# Swapping residues in a nanobody against ribosomal protein bS20

The target is bacterial small ribosomal subunit protein bS20: MPNIKSAKKRVLVSKRRNAENTAKKSRVKTAVKKYNAAIAAGDVALAEQLLPATVSVIDRATSDGVFHPNTAARKKATLCRALDKLKKNA

The starting nanobody, numbered sequentially along its chain, is: EVQLVESGGGLVQAGGSLRLSCAASGRTDSIAYIGWFRQAPGKERTFVARIVSRSGSTYYADSVKGRFTISRDNAKNTVYLQMNSLKPEDTAIYYCAAALPGPDFPIIAYWGQGTQVTVSS

Backbone model:
Amino acid sequence: MPNIKSAKKRVLVSKRRNAENTAKKSRVKTAVKKYNAAIAAGDVALAEQLLPATVSVIDRATSDGVFHPNTAARKKATLCRALDKLKKNA
Amino acid sequence: EVQLVESGGGLVQAGGSLRLSCAASGRTDSIAYIGWFRQAPGKERTFVARIVSRSGSTYYADSVKGRFTISRDNAKNTVYLQMNSLKPEDTAIYYCAAALPGPDFPIIAYWGQGTQVTVSS
Repeated sequence: MPNIKSAKKRVLVSKRRNAENTAKKSRVKTAVKKYNAAIAAGDVALAEQLLPATVSVIDRATSDGVFHPNTAARKKATLCRALDKLKKNA
Repeated sequence: EVQLVESGGGLVQAGGSLRLSCAASGRTDSIAYIGWFRQAPGKERTFVARIVSRSGSTYYADSVKGRFTISRDNAKNTVYLQMNSLKPEDTAIYYCAAALPGPDFPIIAYWGQGTQVTVSS
């Protein structure tokens, strides 16, 4: 069994990792929100400009373990489908 | 609450040019984009071009890219479609449309009455 000092260290490391993951999720949410606003405005050029950066933020969070790869794939597919729909329905 | 009036249609020979106008009036401050659509005889209405109200960004159907230019005069609340190098397949009724922001996607809420463009060979 770990001693008391080892248990306290593990709790502190877990709290820091949780805060880091929350910040990474927030960065993804912010990027996706900005992209979705471009879609809602009908702005293909802005959506195309934002897409690579938004995908990159999702991919970095996934590499850091914030999302399961299947969850990340679904998020990216949703972004791409929205842009394709805007182009087709335009 | 938004009225759209198209003008500038007519008969033109292939290779010619025509400029359509769409005058917007009413509550225009909430419009996401103004666009042009066209309907050829016996066909469905299809997208031609749009201009985003906030950014001025433009987007074109592949069939008109490089030949048509959409633009806007903010002082007159008027959107233009400059149509160059016209082809017989451009013959259609051209409609102006105004889209409002939807929760996830823009929604076309207003249509003009249409203006006929006929391109003879």

All structures and binding outcomes here are computed predictions, and none comes from an experiment.

## Round 1: Y33R/Y59N

With Y33R/Y59N, the binder is predicted to end up binding far worse than the starting design. Before the swaps, binder Y33 in CDR1 rests against target G42, and binder Y59 in CDR2 lies against target V44 and K87. Afterward the nanobody cannot be placed reliably, so there are no new contacts to read. Losing two aromatic surfaces may explain this, though their effects cannot be separated. The starting sequence remains the working design.

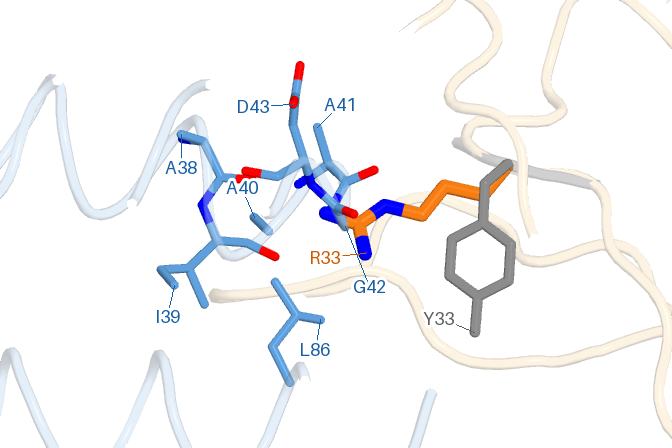
Y33R is overlaid on the earlier pose near target A41, G42 and D43, with the old side chain gray, the new one orange and target residues blue. The close-ups each come from a single predicted structure, whose polar contacts are dashed; some don't hold up in repeat predictions, and the text doesn't count them.

## Round 2: Y33F/D104T

The modelled complex with the binder bearing Y33F/D104T is tighter than with the working design. Binder F33 drops the tyrosine hydroxyl and keeps the contact with target G42. In CDR3, binder D104 only grazes target I39, while T104 grazes both I39 and A40. Removing a negative charge beside these nonpolar residues could help, but the contacts change little and neither swap can take the credit alone. Both enter the working design.

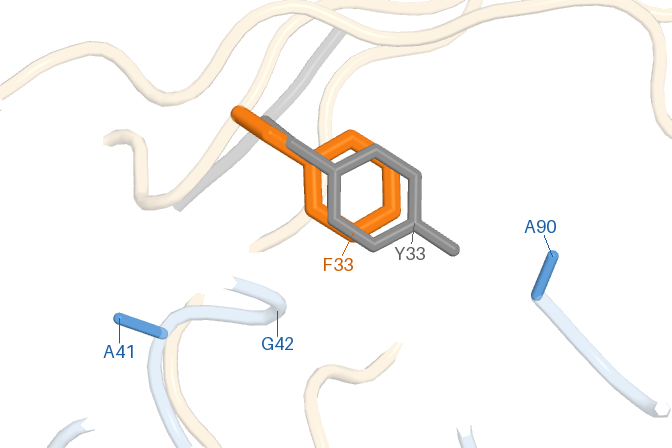
Y33F is shown with target A41, G42 and A90.

## Round 3: R50Y/Y59T

If we introduce R50Y/Y59T, we see much looser predicted binding. Binder R50 in CDR2 normally hydrogen-bonds to the backbone of target G42 and presses against G42 and A90, while binder Y59 covers target V44 and K87. The variant has no dependable bound arrangement. Tyrosine probably cannot reproduce the reach and hydrogen-bonding geometry of arginine, and threonine offers much less surface than the ring it replaces. Neither swap is kept.

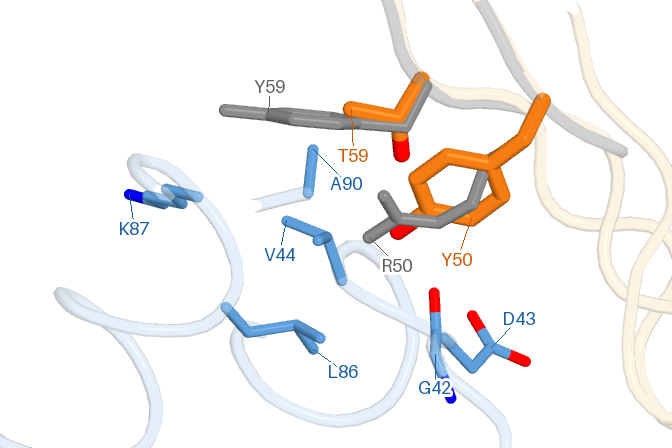
R50Y/Y59T is overlaid on the earlier pose beside target G42, V44, K87 and A90.

## Round 4: G102S

Computationally, the binder carrying G102S binds less favorably than the working design. This CDR3 position just brushes target A40 as either glycine or serine, so the contacts do not explain the loss. Glycine can adopt backbone angles that are costly for other residues, and the loop may rely on that freedom. The working design keeps G102.

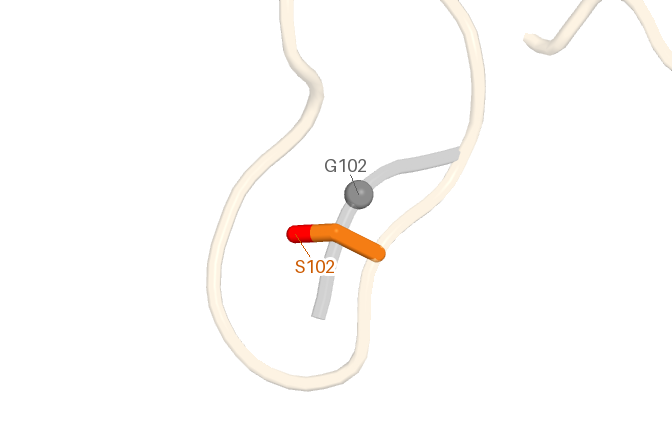
G102S is shown with no target residue near enough to draw.

## Round 5: S55I

As for S55I, the binder ends up with far worse predicted binding. The hydroxyl of binder S55, in CDR2, forms a hydrogen bond with target D43. With isoleucine there, the prediction no longer settles on a trustworthy complex. Isoleucine's side chain cannot donate a hydrogen bond, and it would put branched hydrocarbon next to a carboxylate that prefers water or polar partners, which plausibly accounts for the loss. The swap is dropped.

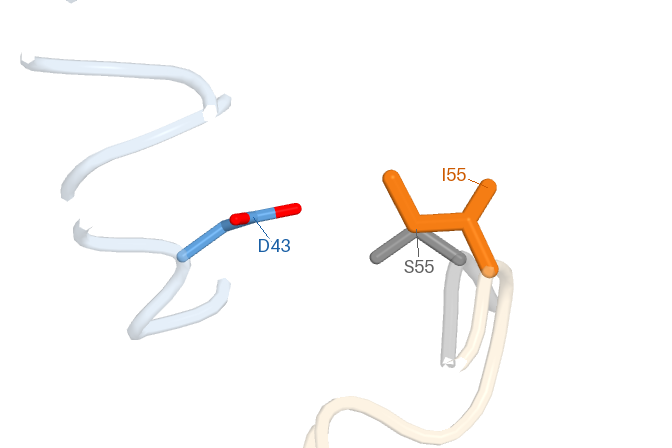
S55I is overlaid on the earlier pose next to target D43.

## Round 6: A32R/P106G

The complex formed with A32R/P106G is predicted to be far looser. In the working design, binder A32 in CDR1 meets target A41, and binder P106 in CDR3 sits against target A40 and L86. Where the variant sits is uncertain. Arginine may be too large for a spot where two alanines meet, while glycine removes both the nonpolar ring of proline and its restraint on the backbone. Either could be responsible, and both are discarded.

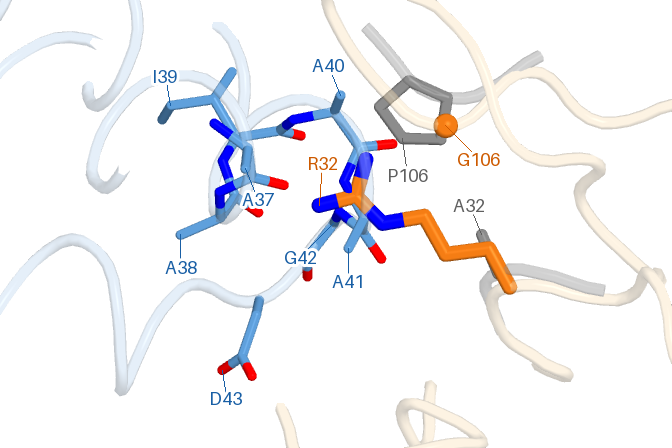
A32R/P106G is overlaid on the earlier pose near target A40, A41 and G42.

## Round 7: R50I/S57E

Introducing R50I/S57E gives much looser computed binding. Binder R50 had supplied a hydrogen bond to the target G42 backbone, and binder S57 in CDR2 another to target D43. No reliable placement emerges for the variant. Isoleucine cannot replace the arginine's bond, and glutamate would bring a negative charge toward an aspartate, so each swap has a plausible cost. The working design is unchanged.

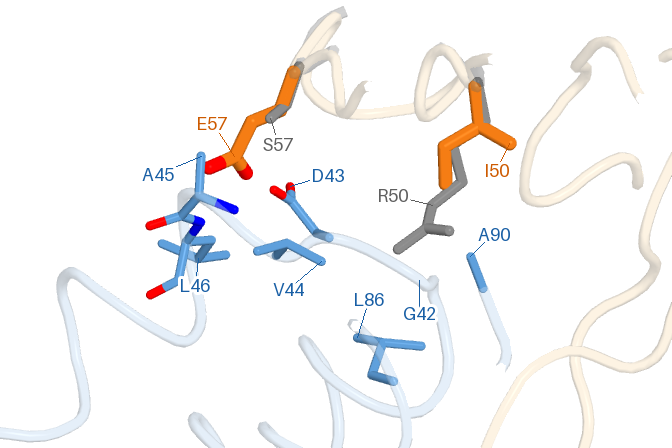
R50I/S57E is overlaid on the earlier pose with target G42, D43 and A90.

## Round 8: F105Y/P106G

In the computation, the binder carrying F105Y/P106G compares very unfavorably with the working design. These CDR3 neighbors ordinarily cover a largely nonpolar helical surface: binder F105 contacts target I39, A82, K85 and L86, and binder P106 contacts target A40 and L86. The variant's position is too uncertain to assign contacts. P106G is shared with round 6, which casts suspicion on it, but this pair alone cannot clear the added hydroxyl of tyrosine. Neither is retained.

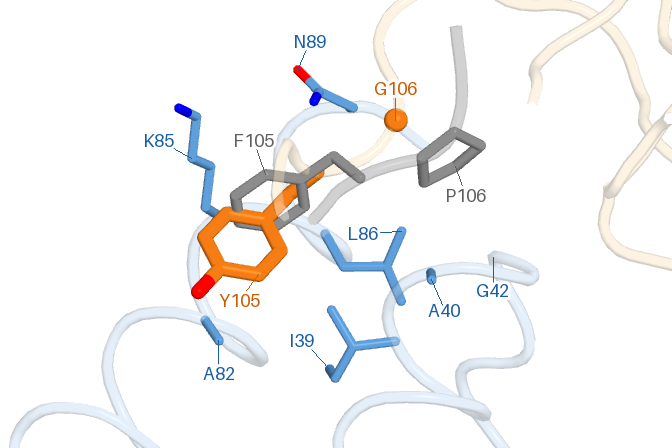
F105Y/P106G is shown with target I39, A40, A82, K85 and L86.

## Round 9: G102T/F105Y

With G102T/F105Y, the binder is expected to bind worse. Binder T102 makes only glancing contact with target A40, as glycine did. Binder Y105 still lies against target I39, K85 and L86, loses target A82, and adds a hydrogen bond to the target K85 backbone. A new hydrogen bond therefore does not guarantee a better design. The result resembles round 4, suggesting again a cost to replacing binder G102, and the pair is set aside.

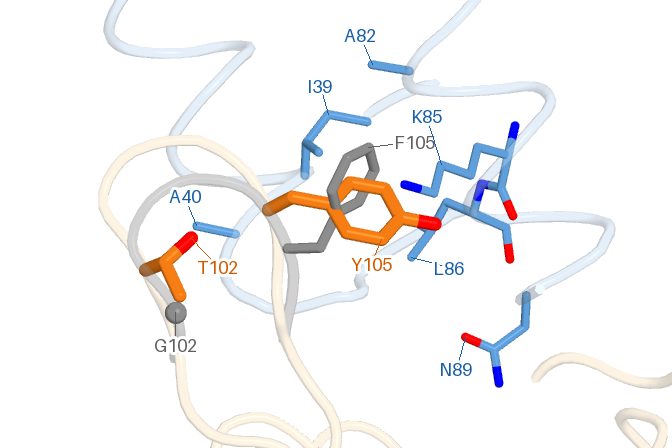
G102T/F105Y is shown with target I39, A40, K85 and L86.

## Round 10: F105Y

The predicted complex with F105Y alone is about as tight as with the working design. Binder Y105 keeps target I39, A82 and K85 but gives up L86, and binder F33 loses its contact with target G42. Either aromatic ring seems acceptable at binder position 105. Because this round isolates the swap, it points to P106G as the likelier cause in round 8 and G102T in round 9. With no clear gain, F105 stays.

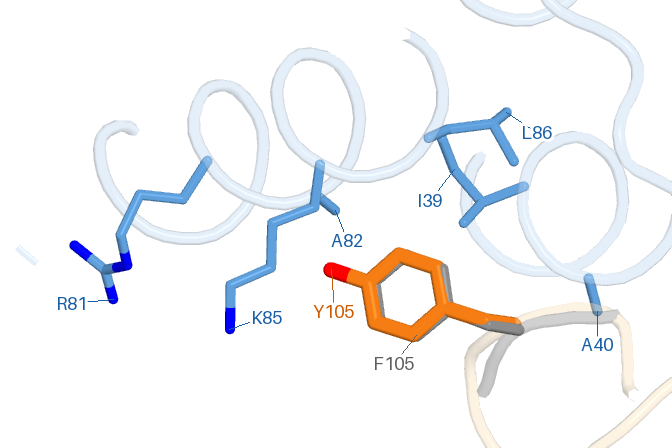
F105Y is shown among target I39, A82, K85 and L86.

## Round 11: V52N/Y59A

If we make V52N/Y59A, predicted binding becomes far looser. Binder V52 in CDR2 had rested against target D43, and binder Y59 against target V44 and K87. The variant yields no credible binding geometry. Asparagine could in principle hydrogen-bond to an aspartate, but it gives up valine's nonpolar surface, and alanine removes the tyrosine ring altogether. Lost packing is a reasonable explanation, though it cannot be divided between the swaps. Both are rejected.

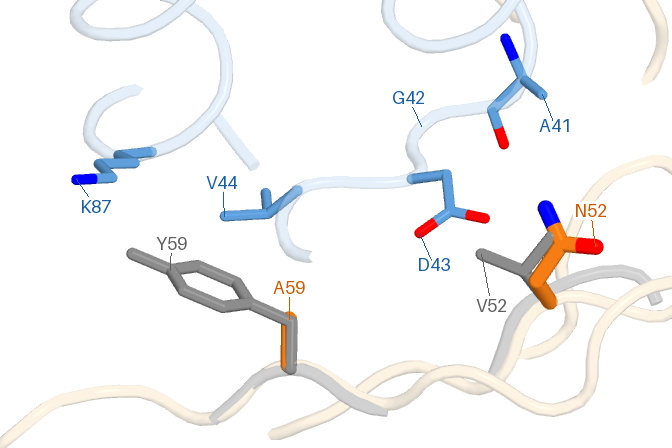
V52N/Y59A is overlaid on the earlier pose near target D43, V44 and K87.

## Round 12: V52I

Computationally, the binder carrying V52I binds more favorably than the working design. Where valine touched only target D43, binder I52 reaches both G42 and D43, while binder F33 ceases to contact target G42. Isoleucine keeps valine's branched, nonpolar character and adds one carbon. Since glycine has no side chain to shield its backbone, that extra carbon probably fits more closely against this target loop. V52I joins Y33F/D104T in the working design.

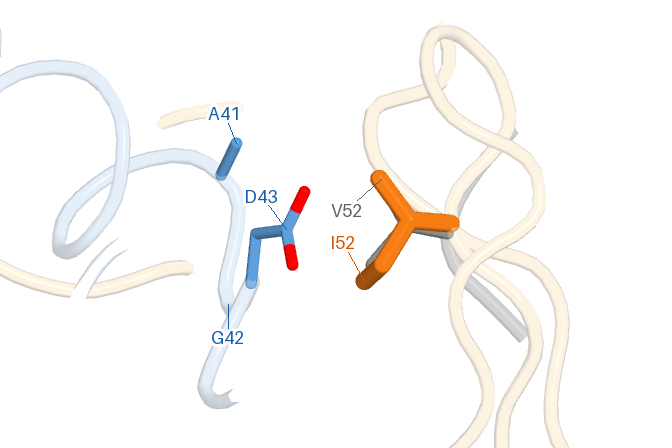
V52I is shown beside target A41, G42 and D43.

## Round 13: I52K/Y59N

As for I52K/Y59N, the binder ends up binding far worse in the prediction. Beforehand, binder I52 fits against target G42 and D43, and binder Y59 spans target V44, K87 and A90. Afterward no placement can be trusted. Lysine near an aspartate might look attractive, but a salt bridge needs suitable geometry and must repay the cost of shedding water. Any such benefit seems outweighed by replacing two packing side chains. Neither swap goes forward.

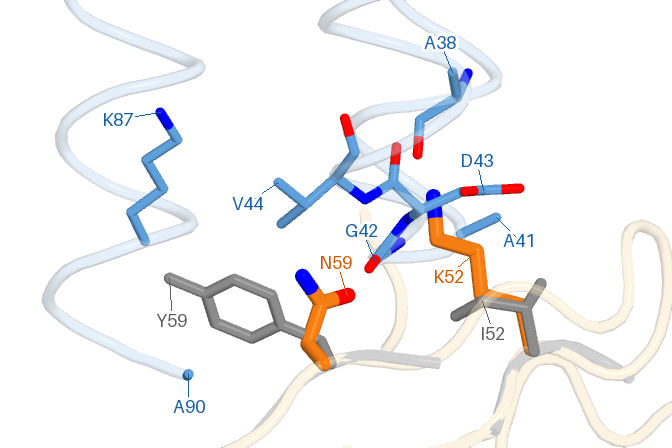
I52K/Y59N is overlaid on the earlier pose with target G42, D43, V44, K87 and A90.

## Round 14: I31L/L100I

The complex formed by the target and the binder bearing I31L/L100I is predicted to be tighter. Neither binder position 31 in CDR1 nor position 100 in CDR3 touches the target consistently, before or after, so direct contacts do not explain the gain. Leucine and isoleucine differ only in where they branch, and exchanging them might adjust how the binding loops are supported. The swaps pass into the working design together, with their separate contributions unknown.

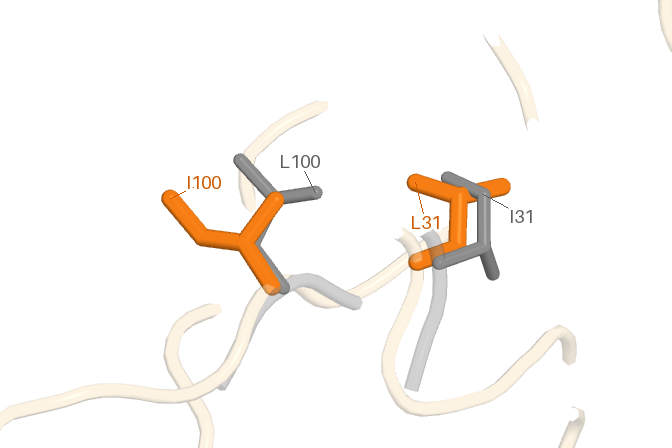
I31L/L100I is shown with no target residue within drawing distance.

## Round 15: G102D

On introducing G102D, we see much looser modelled binding. Where glycine only skimmed target A40, the backbone of binder D102 now hydrogen-bonds to that residue's backbone. However, binder T104 loses the backbone hydrogen bond it makes to target A40 in the current working design. Binder F105 also leaves target I39 and A82 for N89 and A90, and binder S57 regains a bond to target D43.

The likely reading is that replacing glycine rearranges CDR3 and draws the aromatic ring off its nonpolar patch, at a cost the new contacts do not repay. G102 is kept.

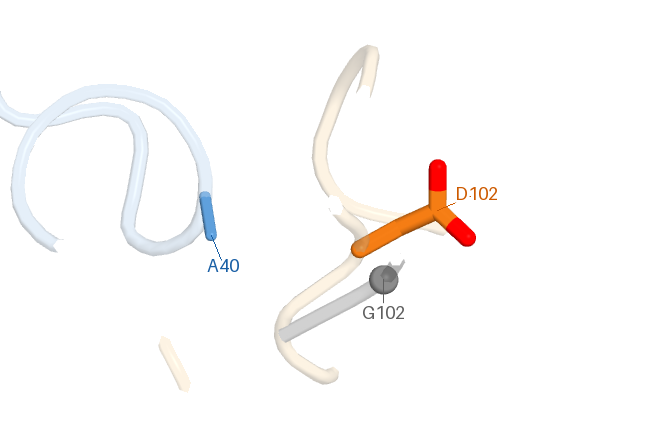
G102D is shown next to target A40.

## Round 16: T104G/P106G

By computation, the binder carrying T104G/P106G binds far less favorably. In the working design, binder T104 bonds backbone to backbone with target A40, and binder P106 nestles against target A40, G42 and L86. The variant lacks a well-defined bound position. Glycine retains the atoms needed for a backbone hydrogen bond, but two additional glycines probably leave CDR3 too flexible to present them, and the proline's contact surface is gone too. The pair is dropped.

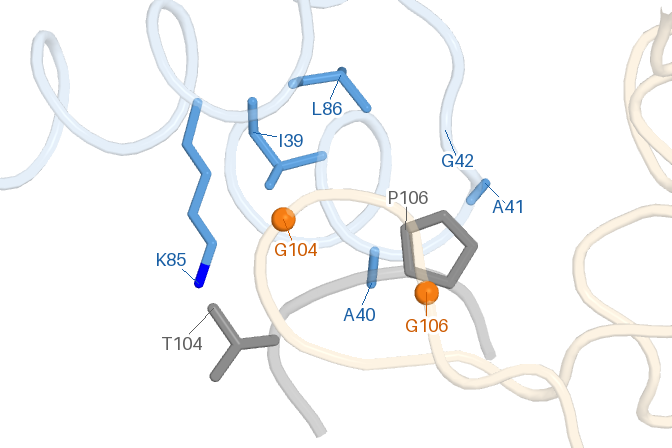
T104G/P106G is shown with target I39, A40, G42 and L86.

## Round 17: R50N/I52V

With R50N/I52V, the binder ends up with far worse computed binding. Binder R50 had hydrogen-bonded to the target G42 backbone and contacted G42 and A90, whereas N50 makes no lasting contact. Binder V52 keeps target D43 but loses G42, and the nanobody shifts on the target. Asparagine is polar but probably too short to stand in for arginine. Since I52V also undoes the gain of round 12, both swaps may contribute, and neither is adopted.

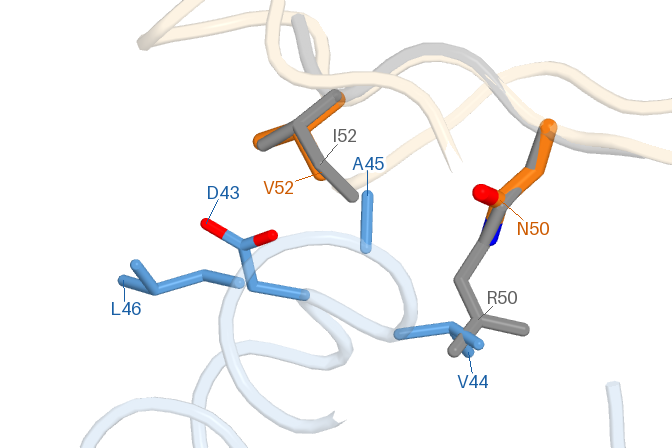
R50N/I52V is shown with the old binder overlaid on the new pose, near target D43, V44, A45 and L46.

## Round 18: S55K

The complex with the binder bearing S55K is expected to be looser than with the working design. Binder S55 hydrogen-bonds to target D43, while K55 hardly reaches it, although binder S57 picks up a bond to that aspartate. Opposite charges alone do not produce a salt bridge here. Together with round 5, this suggests that the position favors a short side chain with a well-placed hydrogen-bond donor. S55 stays.

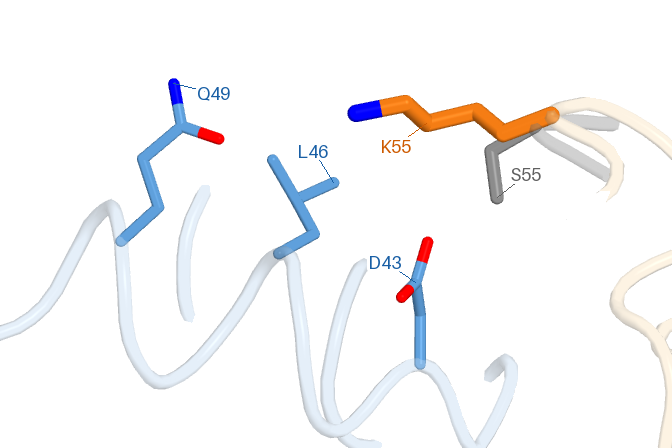
S55K is shown with target D43, L46 and Q49.

## Round 19: I52V/P106G

If we introduce I52V/P106G, the prediction is for far looser binding. Binder I52 had contacted target G42 and D43, and binder P106 target A40, G42 and L86. The variant cannot be positioned with any certainty. Earlier designs form a defined complex with V52, whereas every variant containing P106G fails to, so losing proline is probably the larger problem, although that swap is never tested alone. Both swaps are left out.

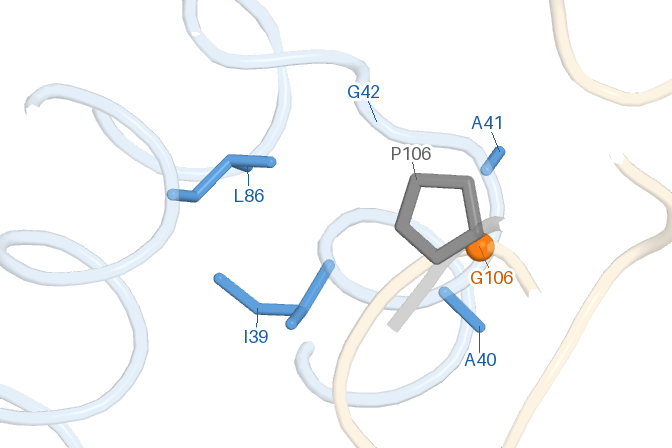
P106G is shown with target A40, G42 and L86.

## The final design and what the target wants

The best design overall is the one from round 14, carrying I31L/Y33F/V52I/L100I/D104T: EVQLVESGGGLVQAGGSLRLSCAASGRTDSLAFIGWFRQAPGKERTFVARIISRSGSTYYADSVKGRFTISRDNAKNTVYLQMNSLKPEDTAIYYCAAAIPGPTFPIIAYWGQGTQVTVSS

It is predicted to bind far better than the starting nanobody, and its interface is modelled with confidence.

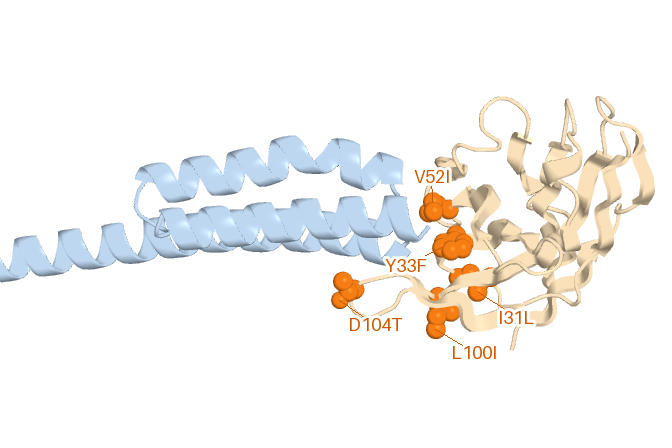
The whole final complex is shown with the target pale blue, the binder pale orange and the side chains that differ from the start as orange spheres.

The predictions favor a binder that fits closely around the target's G42 and D43 loop and covers the neighboring helices. At the loop, they favor a long hydrogen-bond donor, binder R50, for the target G42 backbone, and a small hydroxyl, binder S55, for target D43. A branched nonpolar side chain suits binder position 52, where isoleucine in place of valine is the only gain traced to a single swap. The aromatic binder Y59 covers target V44, K87 and A90, while the small binder A32 meets target A41 and framework F47 meets target A90. The evidence for binder A32, R50 and Y59 comes only from paired swaps, and F47 is untested.

In CDR3, the predictions favor an aromatic ring at binder position 105, either phenylalanine or tyrosine, against target I39, A82 and K85. They also favor keeping the loop's shape, with glycine at binder position 102 and proline at 106 against target A40, G42 and L86. Binder P101 and the backbone of the uncharged T104 complete the hold on target A40.

The changes to avoid, on these predictions, are adding a side chain at binder position 102, replacing P106 with glycine, substituting R50, shrinking Y59, and putting bulky or charged residues in place of the serines facing target D43. The predicted gains all come from modest swaps that preserve the main contacts and roughly keep side-chain size.